# Designing a nanobody against an Hsp20/alpha-crystallin family protein from Halobacteria

The target was an Hsp20/alpha-crystallin family protein from Halobacteria.

Target sequence (possibly one domain of the protein): MPSTAPQTFSLPTRVVHEPEADRFSVVVETRGATLEDITVAVGSQTIRLEVDGLMQHVDEFVPPSPERSFGDDRQAHYHNGILTISVETVPRRD

Starting nanobody: EVQLVESGGGLVQPGGSLRLSCTTSTSGGSIIGSGWYRQAPGKQRELVASILDGGLTIYADSMKGRFTISRDNARNTVFLEMNNLTTEDTAVYYCNAKVRGLSGGRKTYWGQGTQVTVSS

Structure prediction before any mutation:
């Protein structure tokens, strides 16, 4: 059963997959949270987004198909409250 | 106890370069992220660059292409290479580090700051 404050724990996110470019992006609206409050971890099978402080919230994103994984070309940019995380997708080898 | 020591600031002419260093010492826990921020007189502190667990780097768009963040994990040292500096880059530069403690909690620690002055 979810907690009594459900909407205050999620930042708005949008997933963009560009299969022709082998890129997977997560676009995050930070909504006044500072970048120092946000932790991003990228692994081969997950992108994990955590928000510190009173909103200890975690979002996880997976590759676009079971045959793909996240590669090593990983970039992020921050502009006007928008954090864009962009990672390559590669064929899964395990 | 966590302590951060910045170095490398100073006076430089426009078009010049500087390399800032920040060494983090901790008696426990693990460092899961580091970053550089700056604050010019009369302005709010702003992100310059961060480097997170797994090596992901984040830059403020205005710094992209001129500044580079890097990390030496063996020495717990993060660097900021600043190139093609202008007077608009004059500020106090602060490093920070996010540390996961023994209780699993996360806390951000800040250095004292190092002055960068770009002046013709």
């Amino acid at each position: 059963m979810p907690s009594t404050a459900p909407q205050t724990f999620s930042l708005p996110t949008r997933v963009v997959h560009e299969p022709e470019a082998d890129r997977f992006s997560v676009v995050v609206e930070t909504r006044g949270a500072t970048l120092e409050d946000i932790t991003v971890a990228v692994g081969s099978q997950t992108i994990r987004l955590e928000v510190d402080g009173l909103m200890q919230h975690v979002d996880e994103f997976v590759p676009p198909s079971p045959e793909r994984s996240f590669g090593d070309d990983r970039q992020a940019h921050y502009h006007n409250g928008i954090l864009t995380i962009s990672v390559e997708t590669v064929p899964r080898r395990d | 106890e966590v302590q951060l020591v910045e170095s490398g600031g100073g006076l430089v002419q426009p078009g010049g370069s500087l390399r800032l260093s920040c060494t983090t010492s901790t008696s426990g826990g693990s460092i899961i992220g580091s970053g550089w921020y700056r604050q010019a007189p009369g302005k709010q502190r702003e992100l310059v660059a961060s480097i997170l667990d797994g090596g992901l780097t984040i830059y403020a768009d205005s710094m992209k292409g001129r500044f580079t963040i890097s990390r030496d994990n063996a020495r717990n040292t993060v660097f900021l290479e600043m190139n093609n500096l202008t007077t608009e880059d004059t500020a106090v530069y602060y490093c920070n580090a996010k540390v996961r403690g023994l209780s699993g909690g996360r806390k951000t620690y800040w250095g004292q700051g190092t002055q960068v002055t770009v002046s013709s």

Structures and binding outcomes alike were computed with a model, not measured.

## CDR2 and CDR3 on the starting nanobody

**Step 1.** Bottom line on Ile58Thr: predicted poorer binding. The starting nanobody therefore stayed the best design so far. Position 58 lies in CDR2 of the binder. Neither version could be placed on the target with confidence, so there were no contacts to compare. The swap put a smaller, polar side chain where a greasy one had been, and that loss of hydrophobic surface may have been the cost.

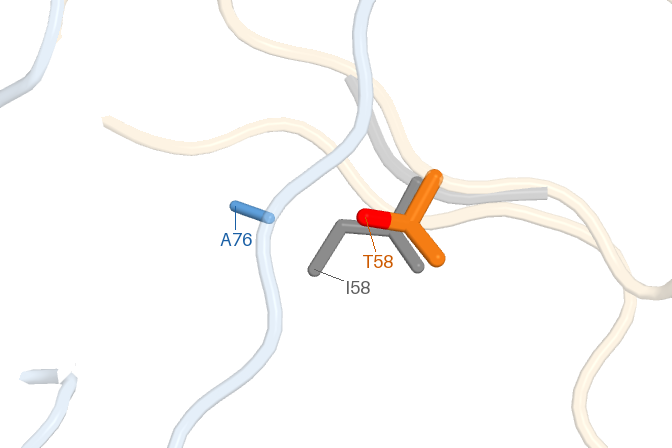
Close-up of Ile58Thr, with the old side chain in gray, the new one in orange and target residue Ala76 in blue; the old binder is laid onto the new pose. Throughout, dashed lines are the polar contacts of just the one model drawn; the text follows the consensus of the predictions, so the two can differ.

**Step 2.** The Leu52Ile + Thr57Val variant was built from the starting nanobody, and toward the target it was predicted to be the weaker binder. It was not carried forward. Both positions are in CDR2. One swap only reshaped a hydrophobic side chain, while the other traded a hydroxyl for a methyl group. With no dependable model of the complex before or after, nothing showed which change mattered, or why.

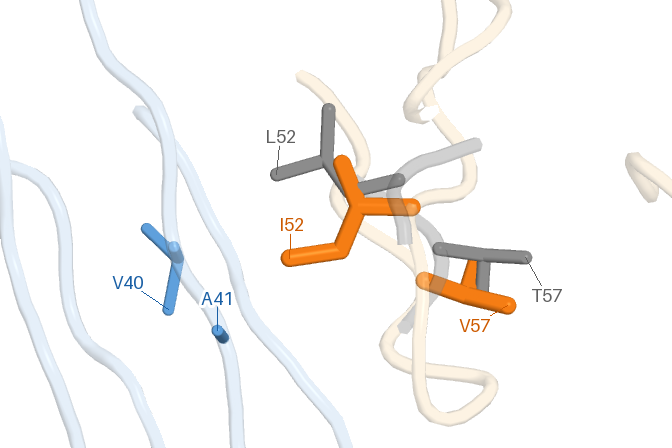
Close-up of Leu52Ile + Thr57Val, with target residues Val40 and Ala41 drawn.

**Step 3.** Carrying Thr108Ile, the binder was predicted to interact with the target about as strongly as the best design so far, which was kept. Position 108 is near the end of CDR3. The swap removed a hydroxyl and added hydrophobic bulk, seemingly at little cost either way. The binding arrangement was still uncertain, so this said little about what residue 108 touched.

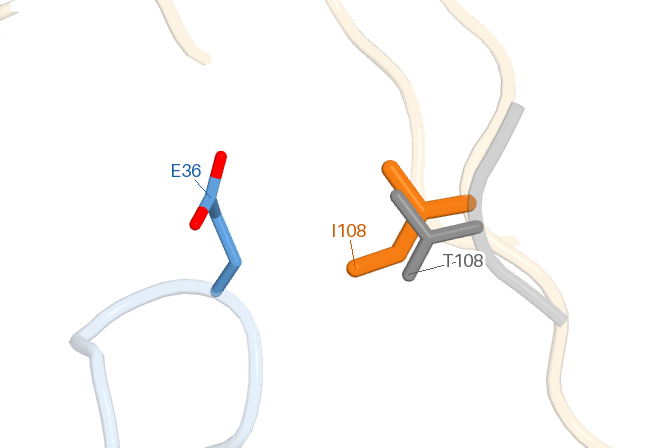
Close-up of Thr108Ile, with target residue Glu36 drawn.

**Step 4.** The predicted affinity of the Leu52Arg + Asp53Glu + Gly54Ile + Leu56Tyr variant came out behind that of the best design so far, and the swaps were dropped. All of them fell in CDR2. Together they brought in a positive charge at 52, a longer acid at 53, bulk in place of glycine at 54 and an aromatic ring at 56. So much changed at once that no single swap could be blamed, and no reliable contacts were available to help.

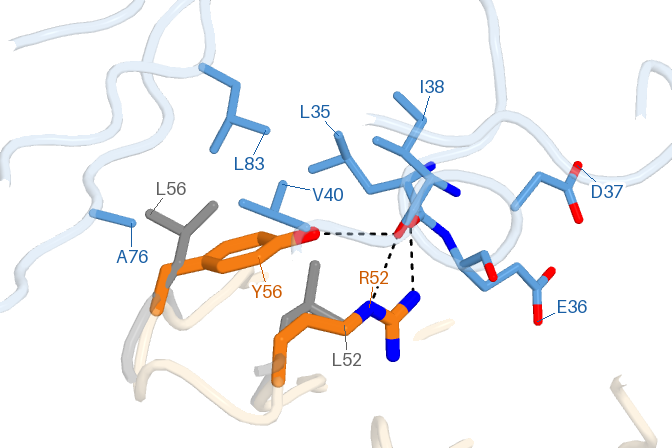
Close-up of Leu56Tyr and Leu52Arg, with target residues Leu35, Glu36, Asp37, Ile38, Val40, Ala76 and Leu83 drawn; the old binder is laid onto the new pose.

**Step 5.** The Leu56Arg variant's engagement with the target was predicted to fade, so leucine stayed at position 56 of CDR2. This swap was tested alone, which makes it easier to read than the previous step. It replaced a hydrophobic side chain with a long, charged one. A likely reason is that a charge was unwelcome here, though without a trustworthy model of the complex that remained an inference.

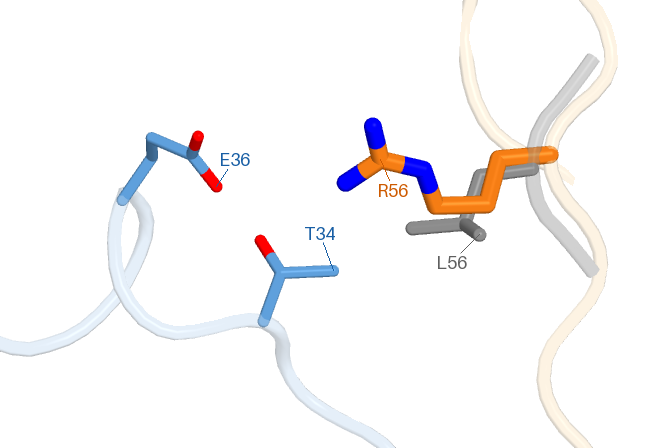
Close-up of Leu56Arg, with target residues Thr34 and Glu36 drawn; the old binder is laid onto the new pose.

**Step 6.** Next came Leu56Ala, whose predicted binding to the target was on par with that of the best design so far. The design with leucine was kept. Alanine is much smaller than leucine but still nonpolar, which may be why it was tolerated where arginine was not. The contacts of residue 56 were still unresolved, so its role at the interface could not be judged.

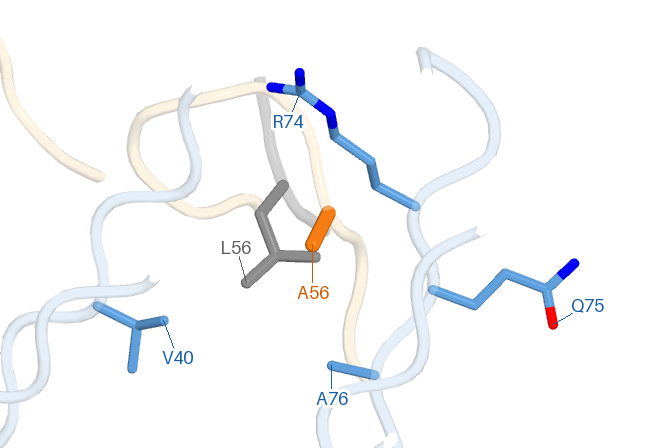
Close-up of Leu56Ala, with target residues Val40, Arg74, Gln75 and Ala76 drawn.

**Step 7.** Bottom line on Leu52Tyr + Leu56Asn + Thr57His + Asn96Arg: predicted poorer binding, and none of the swaps was kept. The first three positions are in CDR2 and the last is in CDR3. The set gave position 52 an aromatic ring, made position 56 polar and added a positive charge at 96. Polarity at 56 may have hurt, but the swaps came together and the contacts offered no way to separate them.

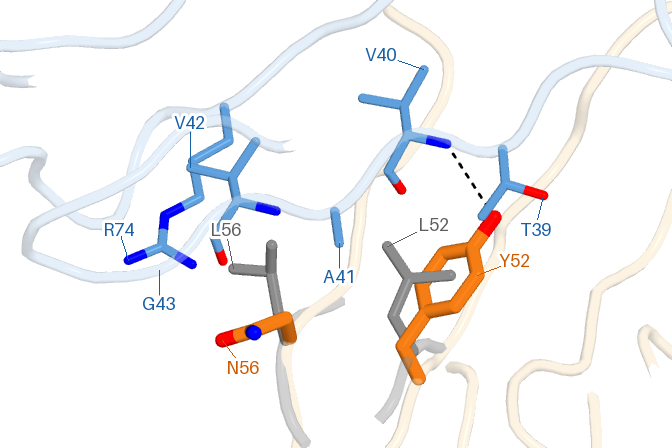
Close-up of Leu56Asn and Leu52Tyr, with target residues Thr39, Val40, Ala41, Val42, Gly43 and Arg74 drawn; the old binder is laid onto the new pose.

**Step 8.** The Leu52Val + Leu56Ser variant was built from the best design so far, still the starting nanobody. Toward the target, it was predicted to be the weaker binder, and it was set aside. Both swaps shortened CDR2 side chains, and serine also brought in a polar group. Lost hydrophobic surface is a plausible cause, but neither swap was tested alone.

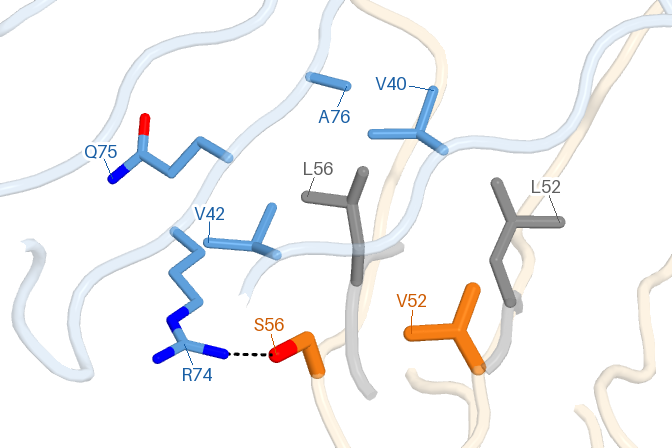
Close-up of Leu56Ser and Leu52Val, with target residues Val40, Val42, Arg74, Gln75 and Ala76 drawn.

**Step 9.** Carrying Gly54Asp + Leu56Pro + Thr57Arg + Tyr59His, the binder was predicted to form a weaker interaction with the target than the best design so far, which went forward unchanged. All of these positions are in CDR2. The set added an acid, a rigid proline, a base and a histidine to one short stretch. Any of them could have disturbed the loop, and the modelling did not settle which.

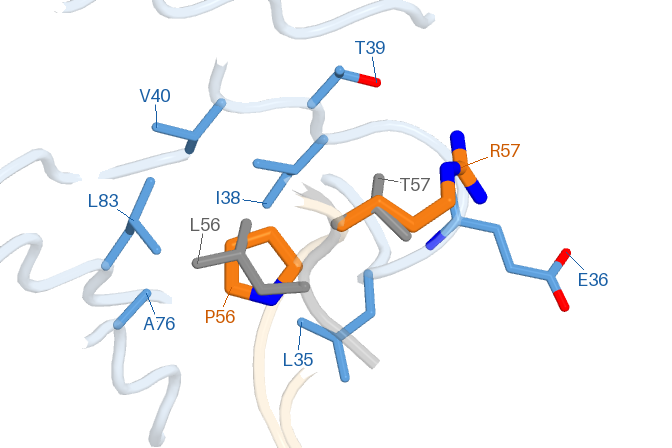
Close-up of Leu56Pro and Thr57Arg, with target residues Leu35, Glu36, Ile38, Thr39, Val40, Ala76 and Leu83 drawn; the old binder is laid onto the new pose.

**Step 10.** The predicted affinity of the Thr108Lys variant, set against the best design so far, came out about even. Threonine was retained. This was the second lone swap at position 108 in CDR3, and a long, positively charged side chain made as little difference as isoleucine had. The position looked tolerant, at least while the way the binder sat on the target was unknown.

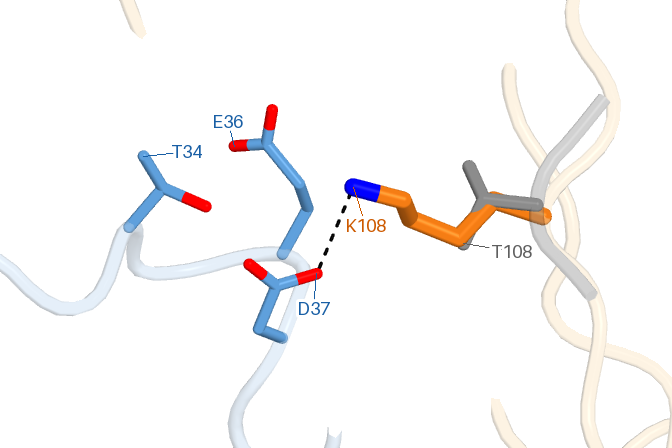
Close-up of Thr108Lys, with target residues Thr34, Glu36 and Asp37 drawn.

**Step 11.** With Ile58Asp + Lys98Leu + Arg106Asn + Thr108Leu, the binder's engagement with the target was predicted to fade, and the set was rejected. Position 58 is in CDR2 and the others are in CDR3. The swaps removed two positive charges and added a negative one. The aspartate recalled step 1, where a polar residue at 58 also did worse, but this combination could not show which change did the harm.

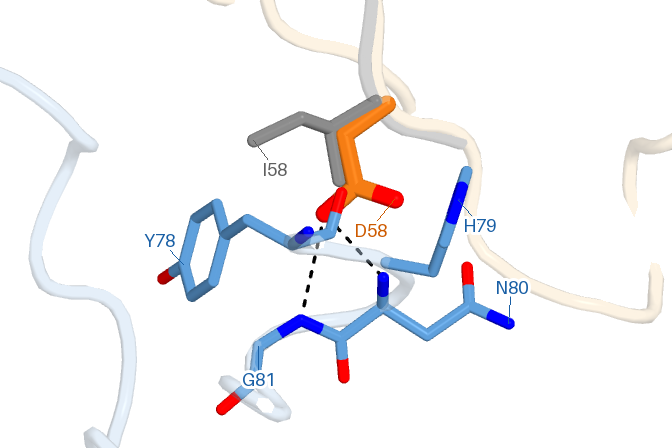
Close-up of Ile58Asp, with target residues Tyr78, His79, Asn80 and Gly81 drawn; the old binder is laid onto the new pose.

**Step 12.** Here Asp53Asn + Leu56Phe was assessed, and its predicted binding to the target was weaker than that of the best design so far. CDR2 stayed as it was. One swap removed a negative charge, and the other replaced leucine with a larger aromatic side chain. Phenylalanine may have been too bulky for position 56, but the pairing left that unproven, and there were no confident contacts to consult.

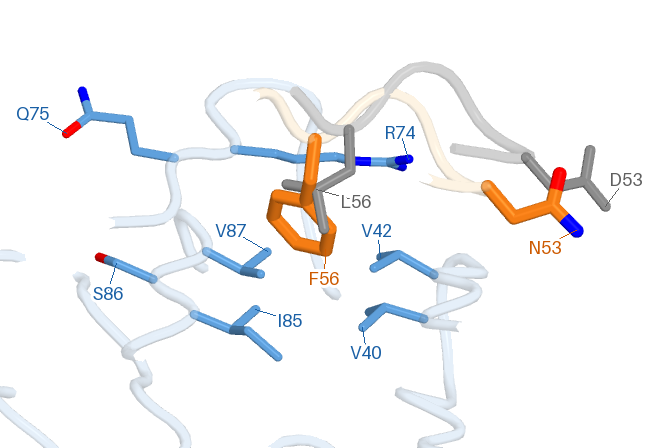
Close-up of Leu56Phe and Asp53Asn, with target residues Val40, Val42, Arg74, Gln75, Ile85, Ser86 and Val87 drawn.

## Positions 52 and 106 against the 37–40 stretch

**Step 13.** Bottom line on Leu52Tyr + Arg106Tyr: predicted improved binding, and the pair became the best design so far. The model now placed these residues with confidence. Tyr52, in CDR2, hydrogen-bonded to the backbone of the target's Ile38 and rested against Thr39 and Val40. Tyr106, in CDR3, hydrogen-bonded to the backbone of Asp37 and to Thr39, and also lay against Thr39 and Gly53. Side chains that are both aromatic and polar probably suited this mixed surface. The gain belonged to the pair, since neither tyrosine was tested alone.

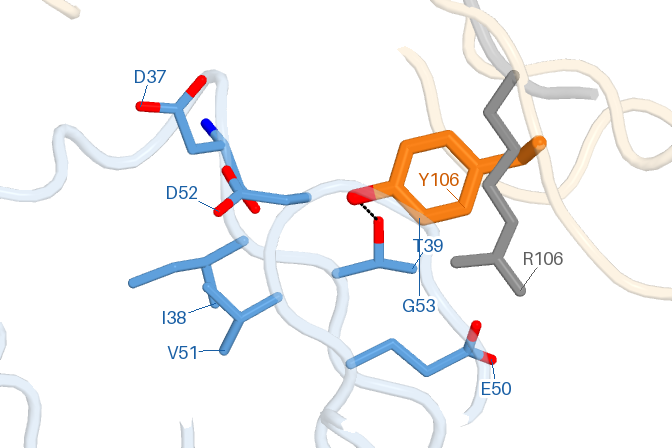
Close-up of Arg106Tyr, with target residues Asp37, Ile38, Thr39, Glu50, Val51, Asp52 and Gly53 drawn.

**Step 14.** The Tyr52Ala + Leu56Phe variant was built from the new best design, and toward the target it was predicted to be far the weaker binder. Tyr52 and Leu56 were kept. Before the change, Leu56 nestled among the target's Val40, Val42, Arg74, Gln75, Ala76 and Ile85, while Tyr52 held its contacts with Ile38, Thr39 and Val40. Afterward neither position had a dependable contact. Alanine was probably too small to replace tyrosine, and phenylalanine may have crowded leucine's site, but the swaps were not separated.

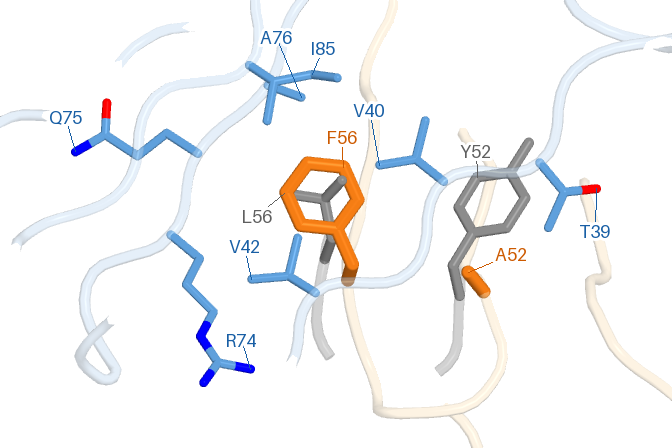
Close-up of Leu56Phe and Tyr52Ala, with target residues Thr39, Val40, Val42, Arg74, Gln75, Ala76 and Ile85 drawn.

**Step 15.** Carrying Tyr52Met, the binder was predicted to form a stronger interaction with the target than the best design so far, and it took over that place. Met52 gave up the hydrogen bond to the backbone of Ile38 but still covered Thr39 and Val40. That suggests hydrophobic contact mattered more at this spot than the lost bond, with methionine long enough to supply it.

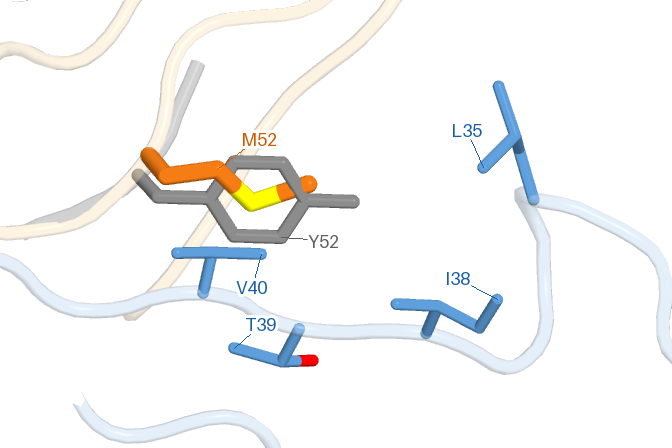
Close-up of Tyr52Met, with target residues Leu35, Ile38, Thr39 and Val40 drawn.

**Step 16.** The predicted affinity of the Tyr106Trp variant came out ahead of the best design so far, and tryptophan was carried forward. Tyr106 had hydrogen-bonded to the backbone of Asp37 and to Thr39, while lying against Thr39 and Asp52. Trp106 lost those bonds but spread over the target's Asp37, Ile38, Thr39, Glu50, Asp52 and Gly53, and gained a hydrogen bond to Glu50. The larger aromatic surface probably made up for what was lost.

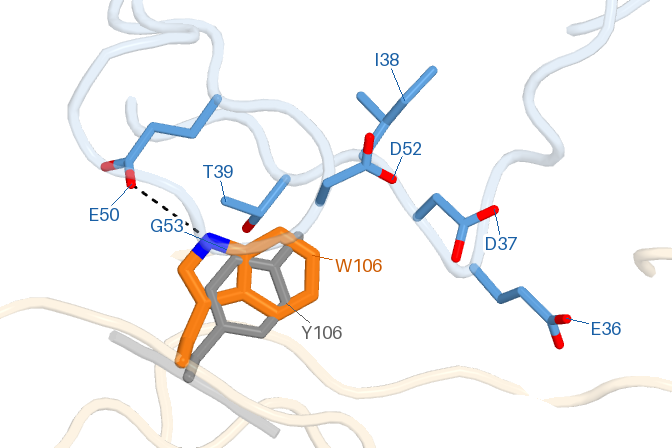
Close-up of Tyr106Trp, with target residues Glu36, Asp37, Ile38, Thr39, Glu50, Asp52 and Gly53 drawn.

## The CDR2 edge, positions 53 to 59

**Step 17.** The Thr57Ser variant's engagement with the target was predicted to fade, so threonine stayed. Residue 57 met the target through its backbone: with threonine it shared hydrogen bonds with the backbones of Arg74 and Ala76, and with serine only the one with Ala76 remained. The smaller side chain may have held this edge less firmly in place.

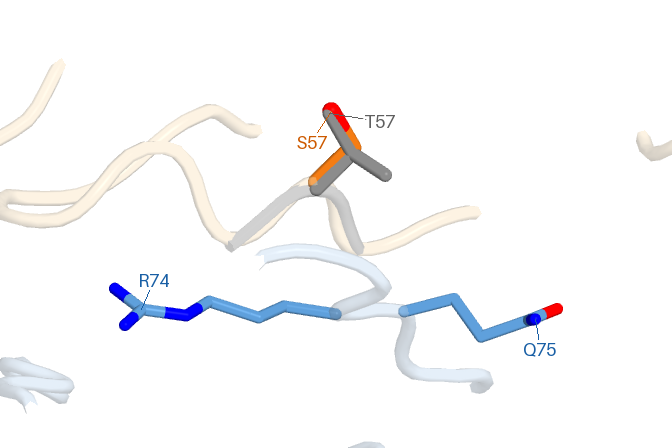
Close-up of Thr57Ser, with target residues Arg74 and Gln75 drawn.

**Step 18.** Last in this stretch of CDR2 came Asp53Ser + Thr57Leu + Ile58Val + Tyr59Phe, and its predicted binding to the target was stronger than that of the best design so far, which it replaced. The backbone pairing was unchanged: residue 53 with Val42, 57 with Arg74 and Ala76, and 59 with Ala76 and Tyr78. Ser53 still touched Ala41, while Val58 kept Ala76 but lost Leu83. The listed contacts therefore did not explain the gain, and no swap could be credited alone.

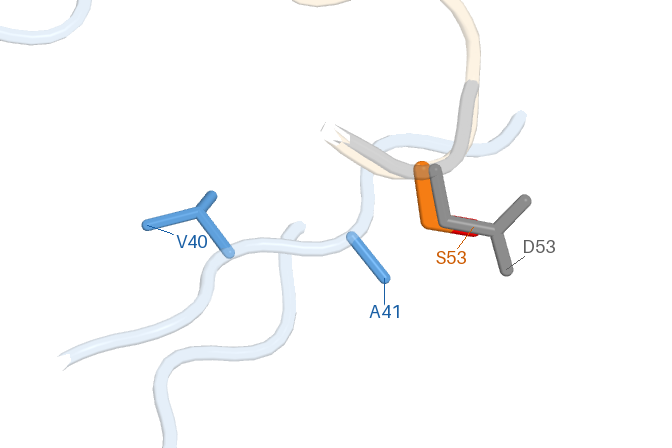
Close-up of Asp53Ser, with target residues Val40 and Ala41 drawn.

## The completed interface

The step 18 design was the best overall, predicted to bind far better than the starting nanobody, with a confidently modelled interface.

Final nanobody: EVQLVESGGGLVQPGGSLRLSCTTSTSGGSIIGSGWYRQAPGKQRELVASIMSGGLLVFADSMKGRFTISRDNARNTVFLEMNNLTTEDTAVYYCNAKVRGLSGGWKTYWGQGTQVTVSS

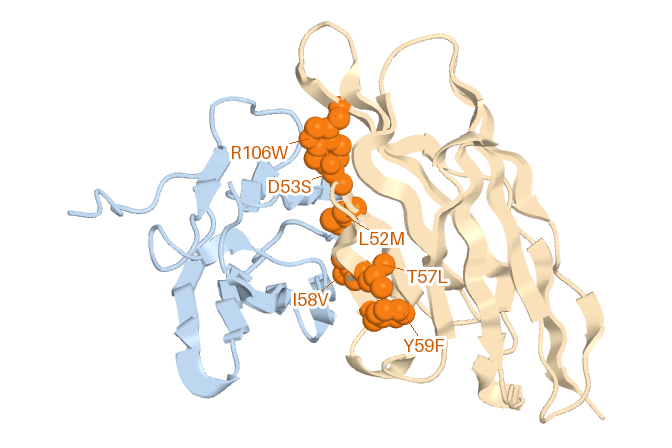
The whole final complex, with the target in pale blue, the binder in pale orange and the side chains that differ from the start as orange spheres.

## What this target wants from a binder

The predictions favored a nanobody that lined its CDR2 up along the target's strand at residues 74 to 78. Binder residues 57 and 59 did this through their backbones, so their side chains mattered less directly. Leucine at 57 and phenylalanine at 59 appeared in the best design, though only as part of a set, while serine at 57 did worse alone.

Position 56 called for a medium-sized hydrophobic side chain. Leucine filled a site formed by Val40, Val42, Arg74, Gln75, Ala76 and Ile85. Arginine did worse alone, and every set with a polar, aromatic or proline residue there also did worse. Alanine came out even, but only before the pose was clear. Position 58 likewise favored a hydrophobic residue over threonine.

Position 52 favored a long side chain that could cover Thr39 and Val40, with methionine ahead of tyrosine. Position 106 favored a broad aromatic, with tryptophan ahead of tyrosine, against Asp37, Ile38, Thr39 and Asp52. Its hydrogen bond to Glu50 was absent from the final model, so surface contact looked the safer aim.

Unchanged residues also contributed. In the final model, Lys98 hydrogen-bonded to the backbone of Leu35 and lay against Glu36, and Arg100 formed a salt bridge with Glu50, so basic side chains seemed well matched to this acidic patch. Thr108 hydrogen-bonded to the backbone of Glu36, although isoleucine and lysine had cost little there earlier.

What the predictions advise against is charge or bulk at 56, polarity at 58 and, more tentatively, a very small residue at 52.